Substitutions in a nanobody against a Bacillota NUDIX protein

The nanobody covers a largely hydrophobic patch on a NUDIX domain-containing protein from Bacillota. Aromatic and aliphatic side chains from the target's strands form most of this surface, with the start of a helix and a polar loop along one edge.

Target sequence: MIRKSSALIINNNKMLVVKKKKNPTHYILPGGKIENSETPLDALKRELNEEINLNTVDNDFDFLGIFYTNSQFENSQLETYLFHLNNKKINGEIIIGREIGSYEWISLDDGQRSDLSSGITEFAIKEALKIGNKNDE

Starting nanobody: DVQLVESGGGLVQPGGSLRLSCAASESIDDDNPMAWYRQGPGEQRELVAVILPGNQIHYADSVKGRFTISRDNAKNMVYLLMSNLRPEDTAVYYCNRGPRPPWGQGTQVTVSS

In silico complex, binder last:
């Protein structure tokens, strides 16, 4: 079991995705593996600083849920703790870290793209849409 | 997998209180999440409350301020204290580490006058 923390970062009905230099075929959510001594939120804060130069605190996040996907390449189940970055505005351009090759703000209608990871297509877009629908109330 | 058995449900009037219990067949450590889910009639199962690794606690908006999740690792127990119950809280309640099989039988909570 590989445990990960990931962030939904949404601006103007678009979701932030990143592509690592080492694995340039698919976009993933910002985030990464939870190390042995980290809580899920500690791992996410560390990864957001490393990947997109974003400094965050616990109160910047809402927890959305735990999601399971299978990785054929790692021969392992992925357990993802998903958070929404709700209480922090993104002020300006994304400044990517050295392990990130590119980023994109994708439309929530883009779920059929072949270059999105299973996490994005299986749960992240769906969760982002729920947030938008709740705000339309 | 750890076997989880829910109990403590019942029929209660609006405004009432119940305490649900979840007994685990094995030791539950702080490195695993423990959560309560519920499923109302014709609805999808939804997260109610969770204790994440590191003892971070989150609640669904619909239950904040009314429900309290807690755990006792020495007794292999997780609890959900429900206060000020409303008819919309009527559901089968499940405990689990994450929203994946196997699910227990759950415990029915019915809030009705």
């Amino acid at each position: 079991m590989i445990r990960k923390s990931s962030a939904l970062i949404i601006n103007n009905n678009k979701m932030l995705v990143v592509k690592k230099k080492k694995n340039p075929t698919h976009y993933i959510l910002p985030g990464g593996k939870i190390e042995n001594s980290e809580t899920p939120l500690d791992a996410l804060k560390r990864e957001l600083n490393e990947e997109i130069n974003l400094n965050t605190v616990d109160n910047d996040f809402d927890f959305l849920g735990i999601f399971y996907t299978n990785s054929q390449f790692e021969n392992s189940q992925l357990e993802t703790y998903l958070f929404h970055l709700n209480n922090k505005k993104i002020n300006g351009e994304i400044i990517i870290g050295r392990e990130i090759g590119s980023y994109e703000w994708i439309s929530l209608d883009d779920g059929q793209r072949s270059d999105l990871s299973s996490g994005i297509t299986e749960f992240a877009i769906k969760e982002a849409l729920k947030i938008g629908n709740k705000n339309d109330e | 997998d750890v076997q989880l058995v829910e109990s403590g449900g019942g029929l209660v009037q609006p405004g009432g209180s119940l305490r649900l219990s979840c007994a685990a067949s094995e030791s539950i450590d702080d490195d695993n999440p423990m959560a309560w889910y519920r499923q109302g009639p014709g609805e999808q199962r939804e997260l109610v409350a969770v204790i994440l690794p590191g003892n971070q606690i989150h609640y669904a908006d619909s239950v904040k301020g009314r429900f309290t999740i807690s755990r006792d690792n020495a007794k292999n127990m997780v609890y959900l204290l429900m206060s000020n119950l409303r008819p919309e809280d009527t559901a089968v309640y499940y405990c689990n580490r994450g929203p994946r099989p196997p699910w227990g039988q759950g415990t029915q909570v019915t809030v009705s006058s």

Residues are numbered sequentially along each chain, without an antibody numbering scheme. All structures and binding changes here come from computation, and none is measured in the lab. Each mutant is made from the best design so far, called the baseline, and compared with it.

1. P33→V replaces a CDR1 proline that rests against the target's I66 and Y81. The way I read the prediction, this is a large loss for binding. Valine touches both residues, but binder D31 loses its backbone hydrogen bond to target R3. Target D62 also gains a salt bridge with binder K64 and a like-charged neighbor in binder D61. Proline may be holding the loop in shape.

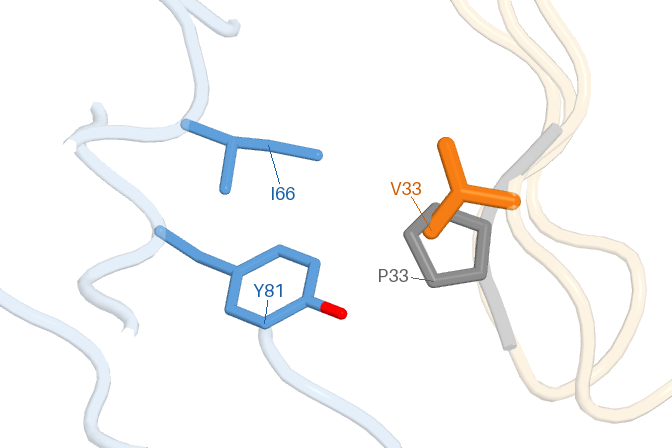
P33→V beside target I66 and Y81, with the old side chain gray, the new one orange and target residues blue. The close-ups each come from a single predicted structure, whose polar contacts are dashed; the text counts only contacts that most of the models share.

2. L52→F puts an aromatic ring in place of a CDR2 leucine nestled among the target's F63, Y81 and F83. Compared with the baseline, it produces far looser predicted binding. The mutant has no reliable docked position. An aromatic patch can look inviting for another ring, but this space may be too tight for one.

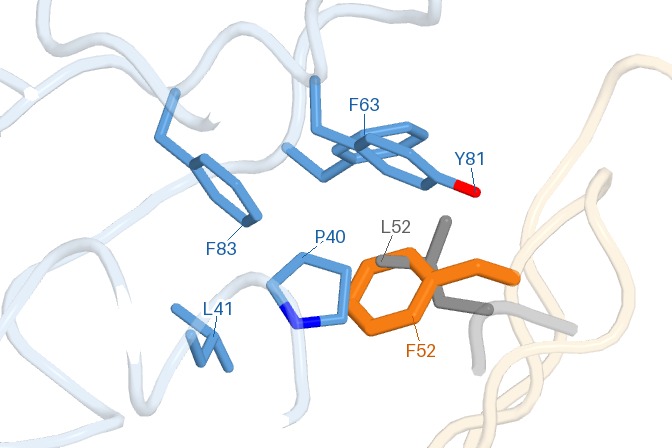
L52→F with target P40, L41, F63, Y81 and F83.

3. L52→Y offers the same three target aromatics a ring bearing a hydroxyl. Its effect on modelled binding is strongly detrimental. The placement is again uncertain. Tyrosine probably shares phenylalanine's problem of bulk, and its hydroxyl would need a polar partner.

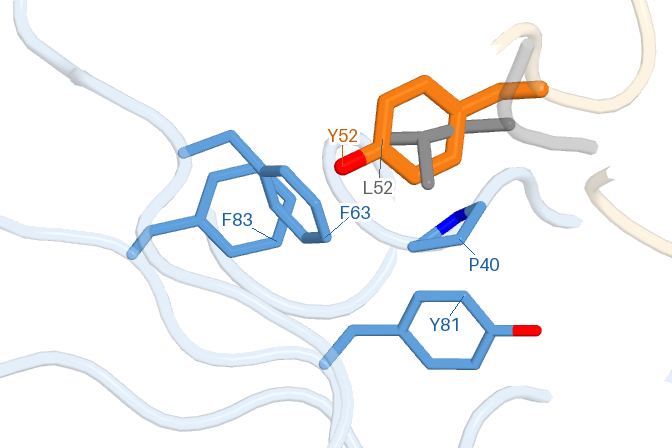
L52→Y, overlaid on the earlier design's pose, with target P40, F63, Y81 and F83.

4. V50→W enlarges a CDR2 valine that leans on the target's F63. As I see it, this is a major loss for predicted binding. No dependable complex emerges, plausibly because an indole cannot fit where valine already reaches the target.

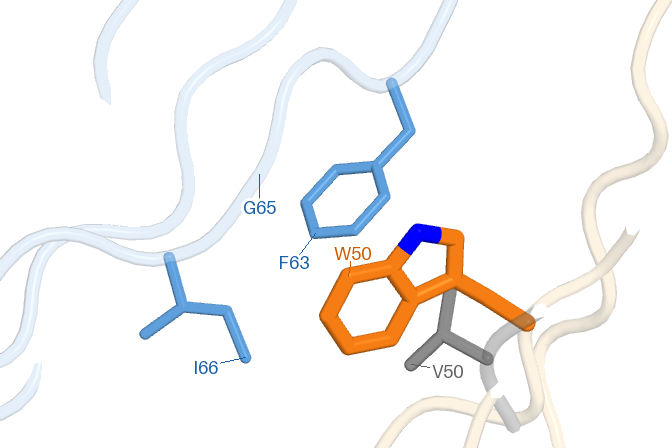
V50→W with target F63, G65 and I66.

5. G54→A adds a methyl group to a CDR2 glycine that only grazes the target's T39. Against the baseline, it produces tighter predicted binding. Alanine now sits against T39. Binder L52 gains target P40 and I66, binder P33 trades target Y81 for E79, and binder P53 loses target P40. The methyl probably fills a small gap and may steady the loop. This mutant becomes the baseline.

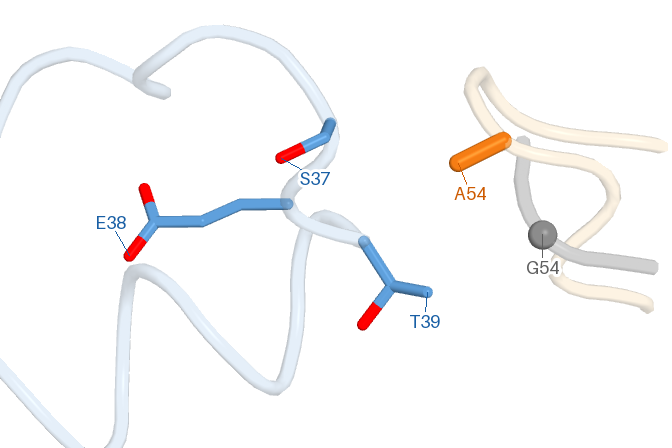
G54→A with target S37, E38 and T39.

6. P53→Y exchanges a CDR2 proline lying against the target's Y81. The effect on computed binding is very unfavorable. With no trustworthy arrangement to inspect, the cause is uncertain, but tyrosine both adds bulk and removes proline's restraint on the turn.

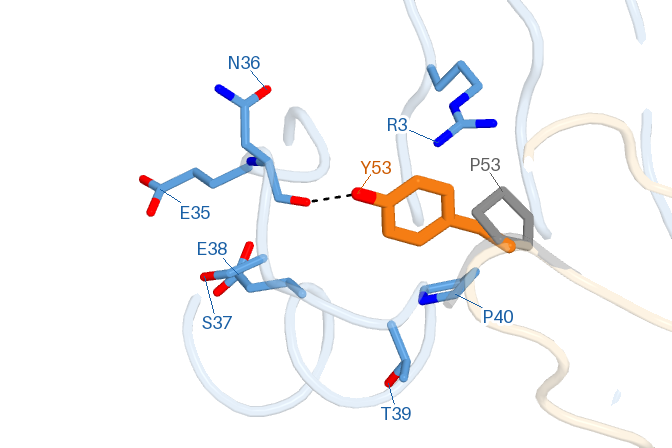
P53→Y with target R3 and the stretch from E35 to P40.

7. Q56→L alters a CDR2 glutamine that, in the current baseline, contacts the target's T39, P40 and L41 and hydrogen-bonds to T39 and the L41 backbone. I read this as a heavy loss for predicted binding. The nanobody no longer docks convincingly. Leucine can make neither hydrogen bond, which suggests that this helix end needs a polar partner.

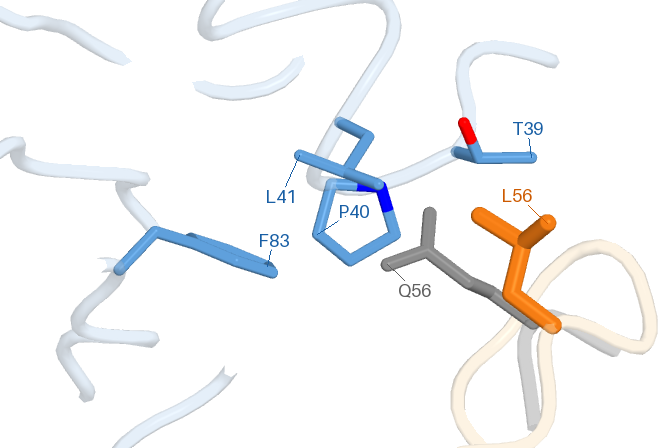
Q56→L, overlaid on the earlier design's pose, with target T39, P40, L41 and F83.

8. H58→V shortens a CDR2 histidine that meets the target's F63. Relative to the baseline, it produces looser modelled binding. Valine still touches F63 and binder P53 regains target P40, but binder Q56 loses its hydrogen bond to target T39. Histidine's flat ring may suit F63 better and help to position neighboring residues.

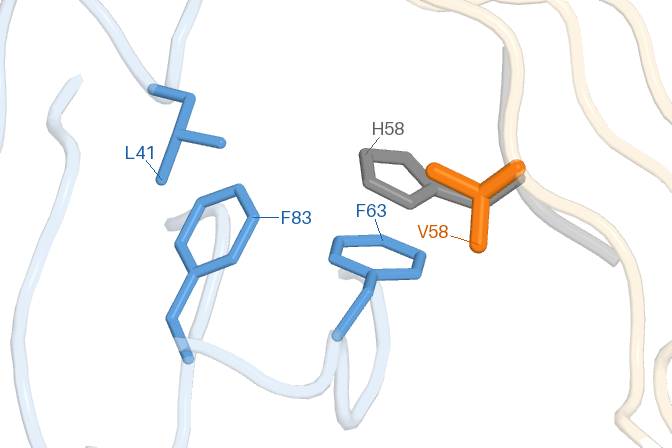
H58→V with target L41, F63 and F83.

9. L52→S puts a small polar group where leucine now touches the target's P40, F63, I66 and Y81. Its effect on predicted binding is severely detrimental. No credible binding arrangement is found. Serine probably leaves a hydrophobic hollow unfilled, so too little side chain seems as costly here as too much.

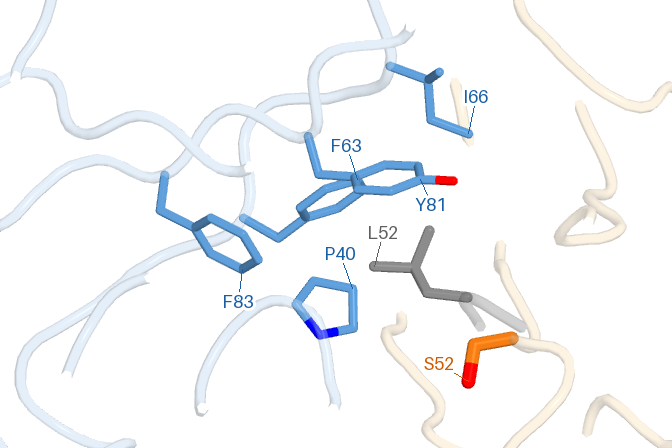
L52→S, overlaid on the earlier design's pose, with target P40, F63, I66, Y81 and F83.

10. G98→N gives a side chain to a CDR3 glycine that just brushes the target's I66 and Y68. To my eye, this is a large loss for computed binding. The complex cannot be placed with confidence. Asparagine may lack room, or the loop may need a backbone conformation that favors glycine.

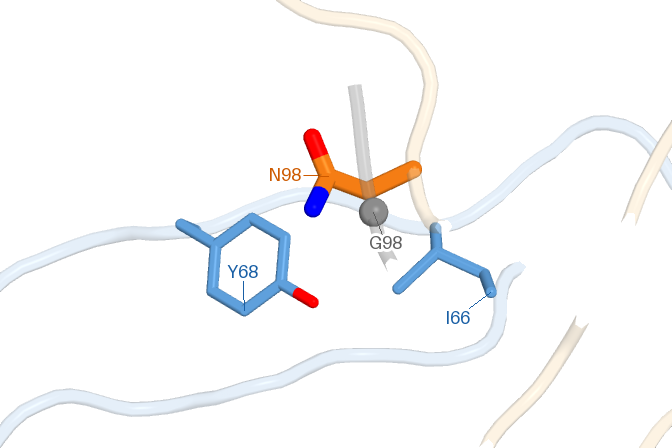
G98→N with target I66 and Y68.

11. P99→N replaces the adjacent CDR3 proline, which lies on the target's I66 and Y68. Compared with the baseline, it produces tighter predicted binding. Asparagine exchanges that packing for a hydrogen bond to the I66 backbone. Binder G98 gains a backbone hydrogen bond to target Y68, while binder R100 loses its bond to target Q77. Removing proline likely lets the loop meet the polar groups along this strand. The baseline now carries G54→A/P99→N.

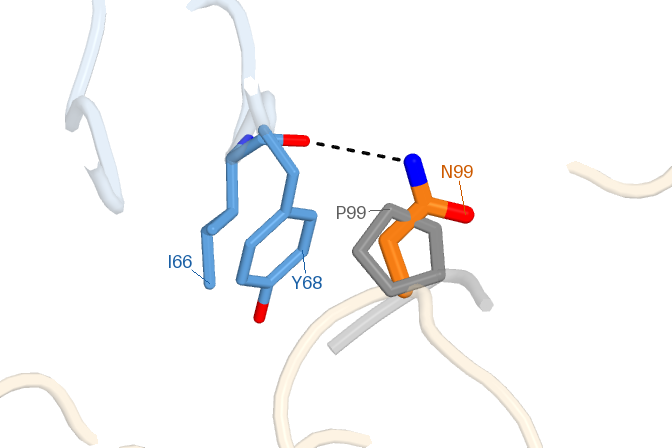
P99→N with target I66 and Y68.

12. L52→V trims by one carbon the leucine that spans the target's P40, F63, I66 and Y81. The effect on modelled binding is unfavorable. Valine keeps only P40 and Y81, and binder Q56 loses its packing with target P40 and L41 and its bond to the L41 backbone. Valine's hydrophobicity may explain why it fares less badly than serine, but it appears too short to bridge the site.

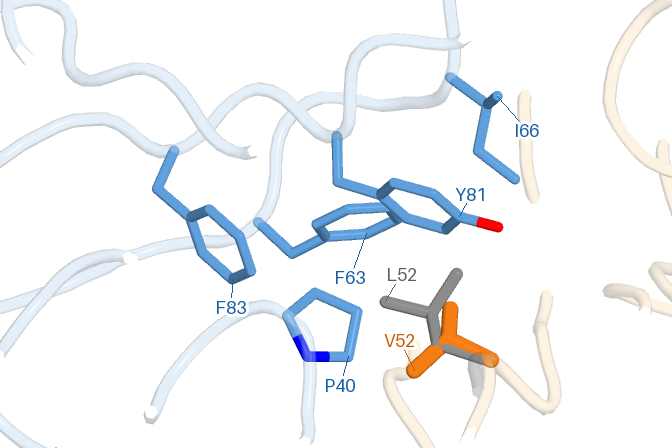
L52→V with target P40, F63, I66, Y81 and F83.

13. H58→K swaps the histidine on the target's F63 for a flexible, positively charged chain. The way I see it, this is a substantial loss for predicted binding. Lysine still reaches F63, but binder P33 loses target E79 and binder Q56 loses target P40. Like valine, lysine lacks the ring, and its charge beside a hydrophobic patch may add a further cost.

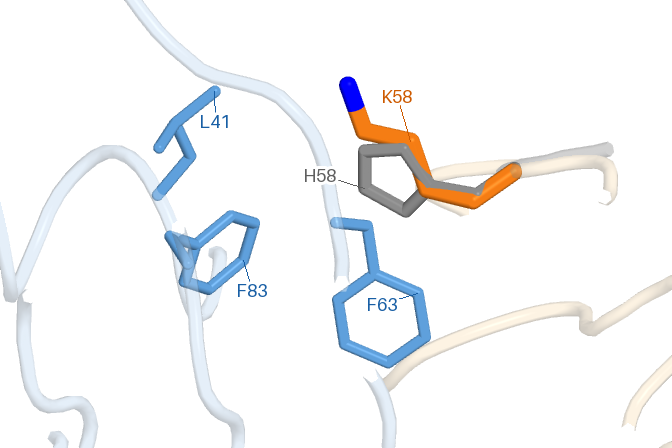
H58→K with target L41, F63 and F83.

14. Q56→E turns an amide into a carboxylate where the binder meets the target's T39, P40 and L41. Set against the baseline, it produces tighter computed binding. Glutamate keeps the same packing and the hydrogen bonds to T39 and the L41 backbone, so the contacts alone do not explain the gain. A negative charge often suits the free backbone NH groups at the start of a helix, and may do so here. The substitution joins the baseline.

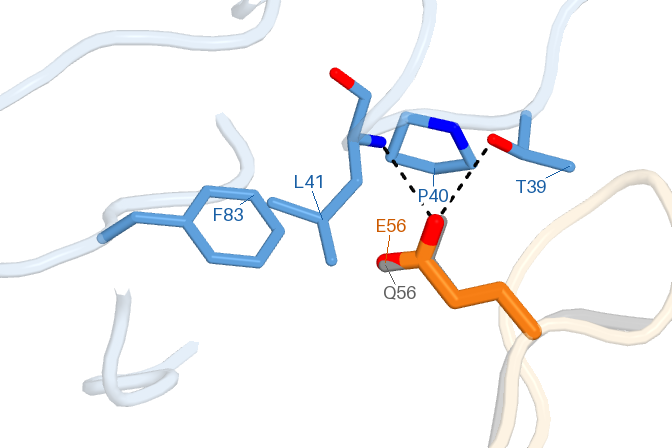
Q56→E with target T39, P40, L41 and F83.

15. V50→M lengthens the valine that rests on the target's F63. Its effect on predicted binding is strongly detrimental. Methionine touches both F63 and I66, and binder P53 regains target P40, but binder L52 loses target I66 and binder P33 loses target E79. Together with the tryptophan result, this suggests that larger side chains here crowd their neighbors.

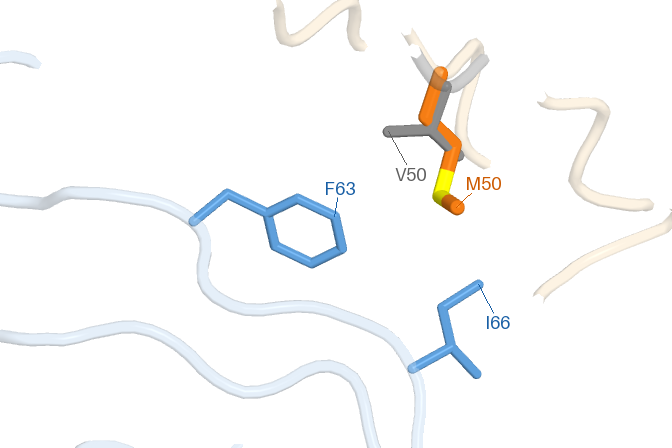
V50→M with target F63 and I66.

16. N32→H changes a CDR1 asparagine that hydrogen-bonds to the target's R3. I read this as a non-event for predicted binding. Histidine makes a hydrogen bond to R3 too, so either side chain seems adequate. The baseline keeps asparagine.

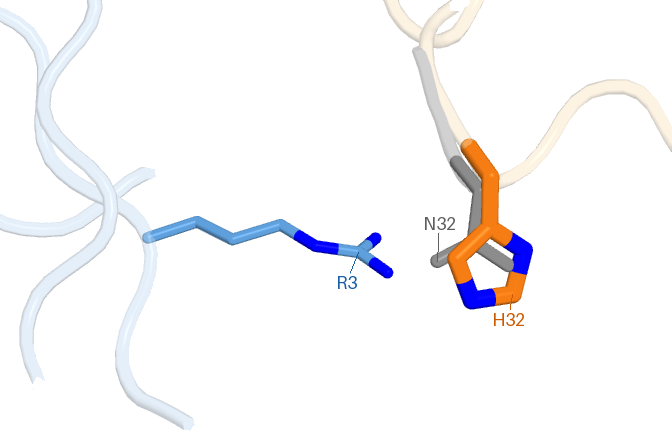
N32→H with target R3.

The best design overall is G54→A/Q56→E/P99→N. It has a confidently modelled interface and is predicted to bind far better than the starting nanobody.

Final nanobody: DVQLVESGGGLVQPGGSLRLSCAASESIDDDNPMAWYRQGPGEQRELVAVILPANEIHYADSVKGRFTISRDNAKNMVYLLMSNLRPEDTAVYYCNRGNRPPWGQGTQVTVSS

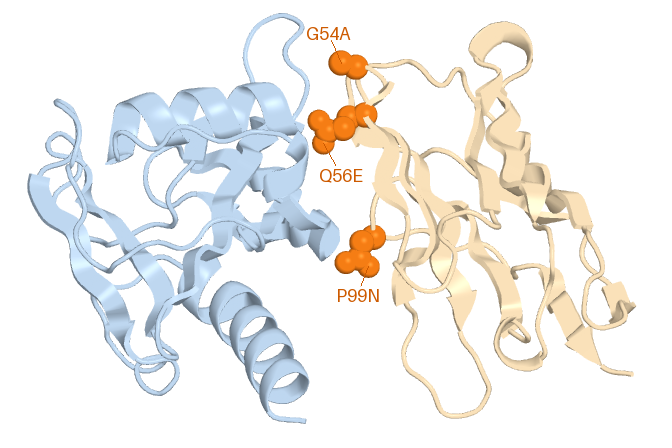
The final complex, with the target pale blue, the binder pale orange and side chains that differ from the start as orange spheres.

Against this target, the predictions favor a closely fitted hydrophobic center bordered by hydrogen bonds. Binder L52 spans target P40, F63, I66 and Y81, while binder L47, V50 and H58 surround target F63, with H58 also reaching L41 and F83. Leucine is preferred at binder position 52, compact valine at 50 and histidine at 58.

At the edges, the predictions favor a small methyl at binder position 54 against target T39, a carboxylate at 56 for T39 and the L41 backbone, and asparagine at 99 for the I66 backbone. Binder G98 and R100 engage target Y68, and either asparagine or histidine at binder position 32 serves target R3. The changes to avoid in the binder are added bulk at 50, aromatic or smaller side chains at 52, a nonpolar residue at 56, valine or lysine at 58, and the tested replacements of P33, P53 and G98, which probably shape the loops.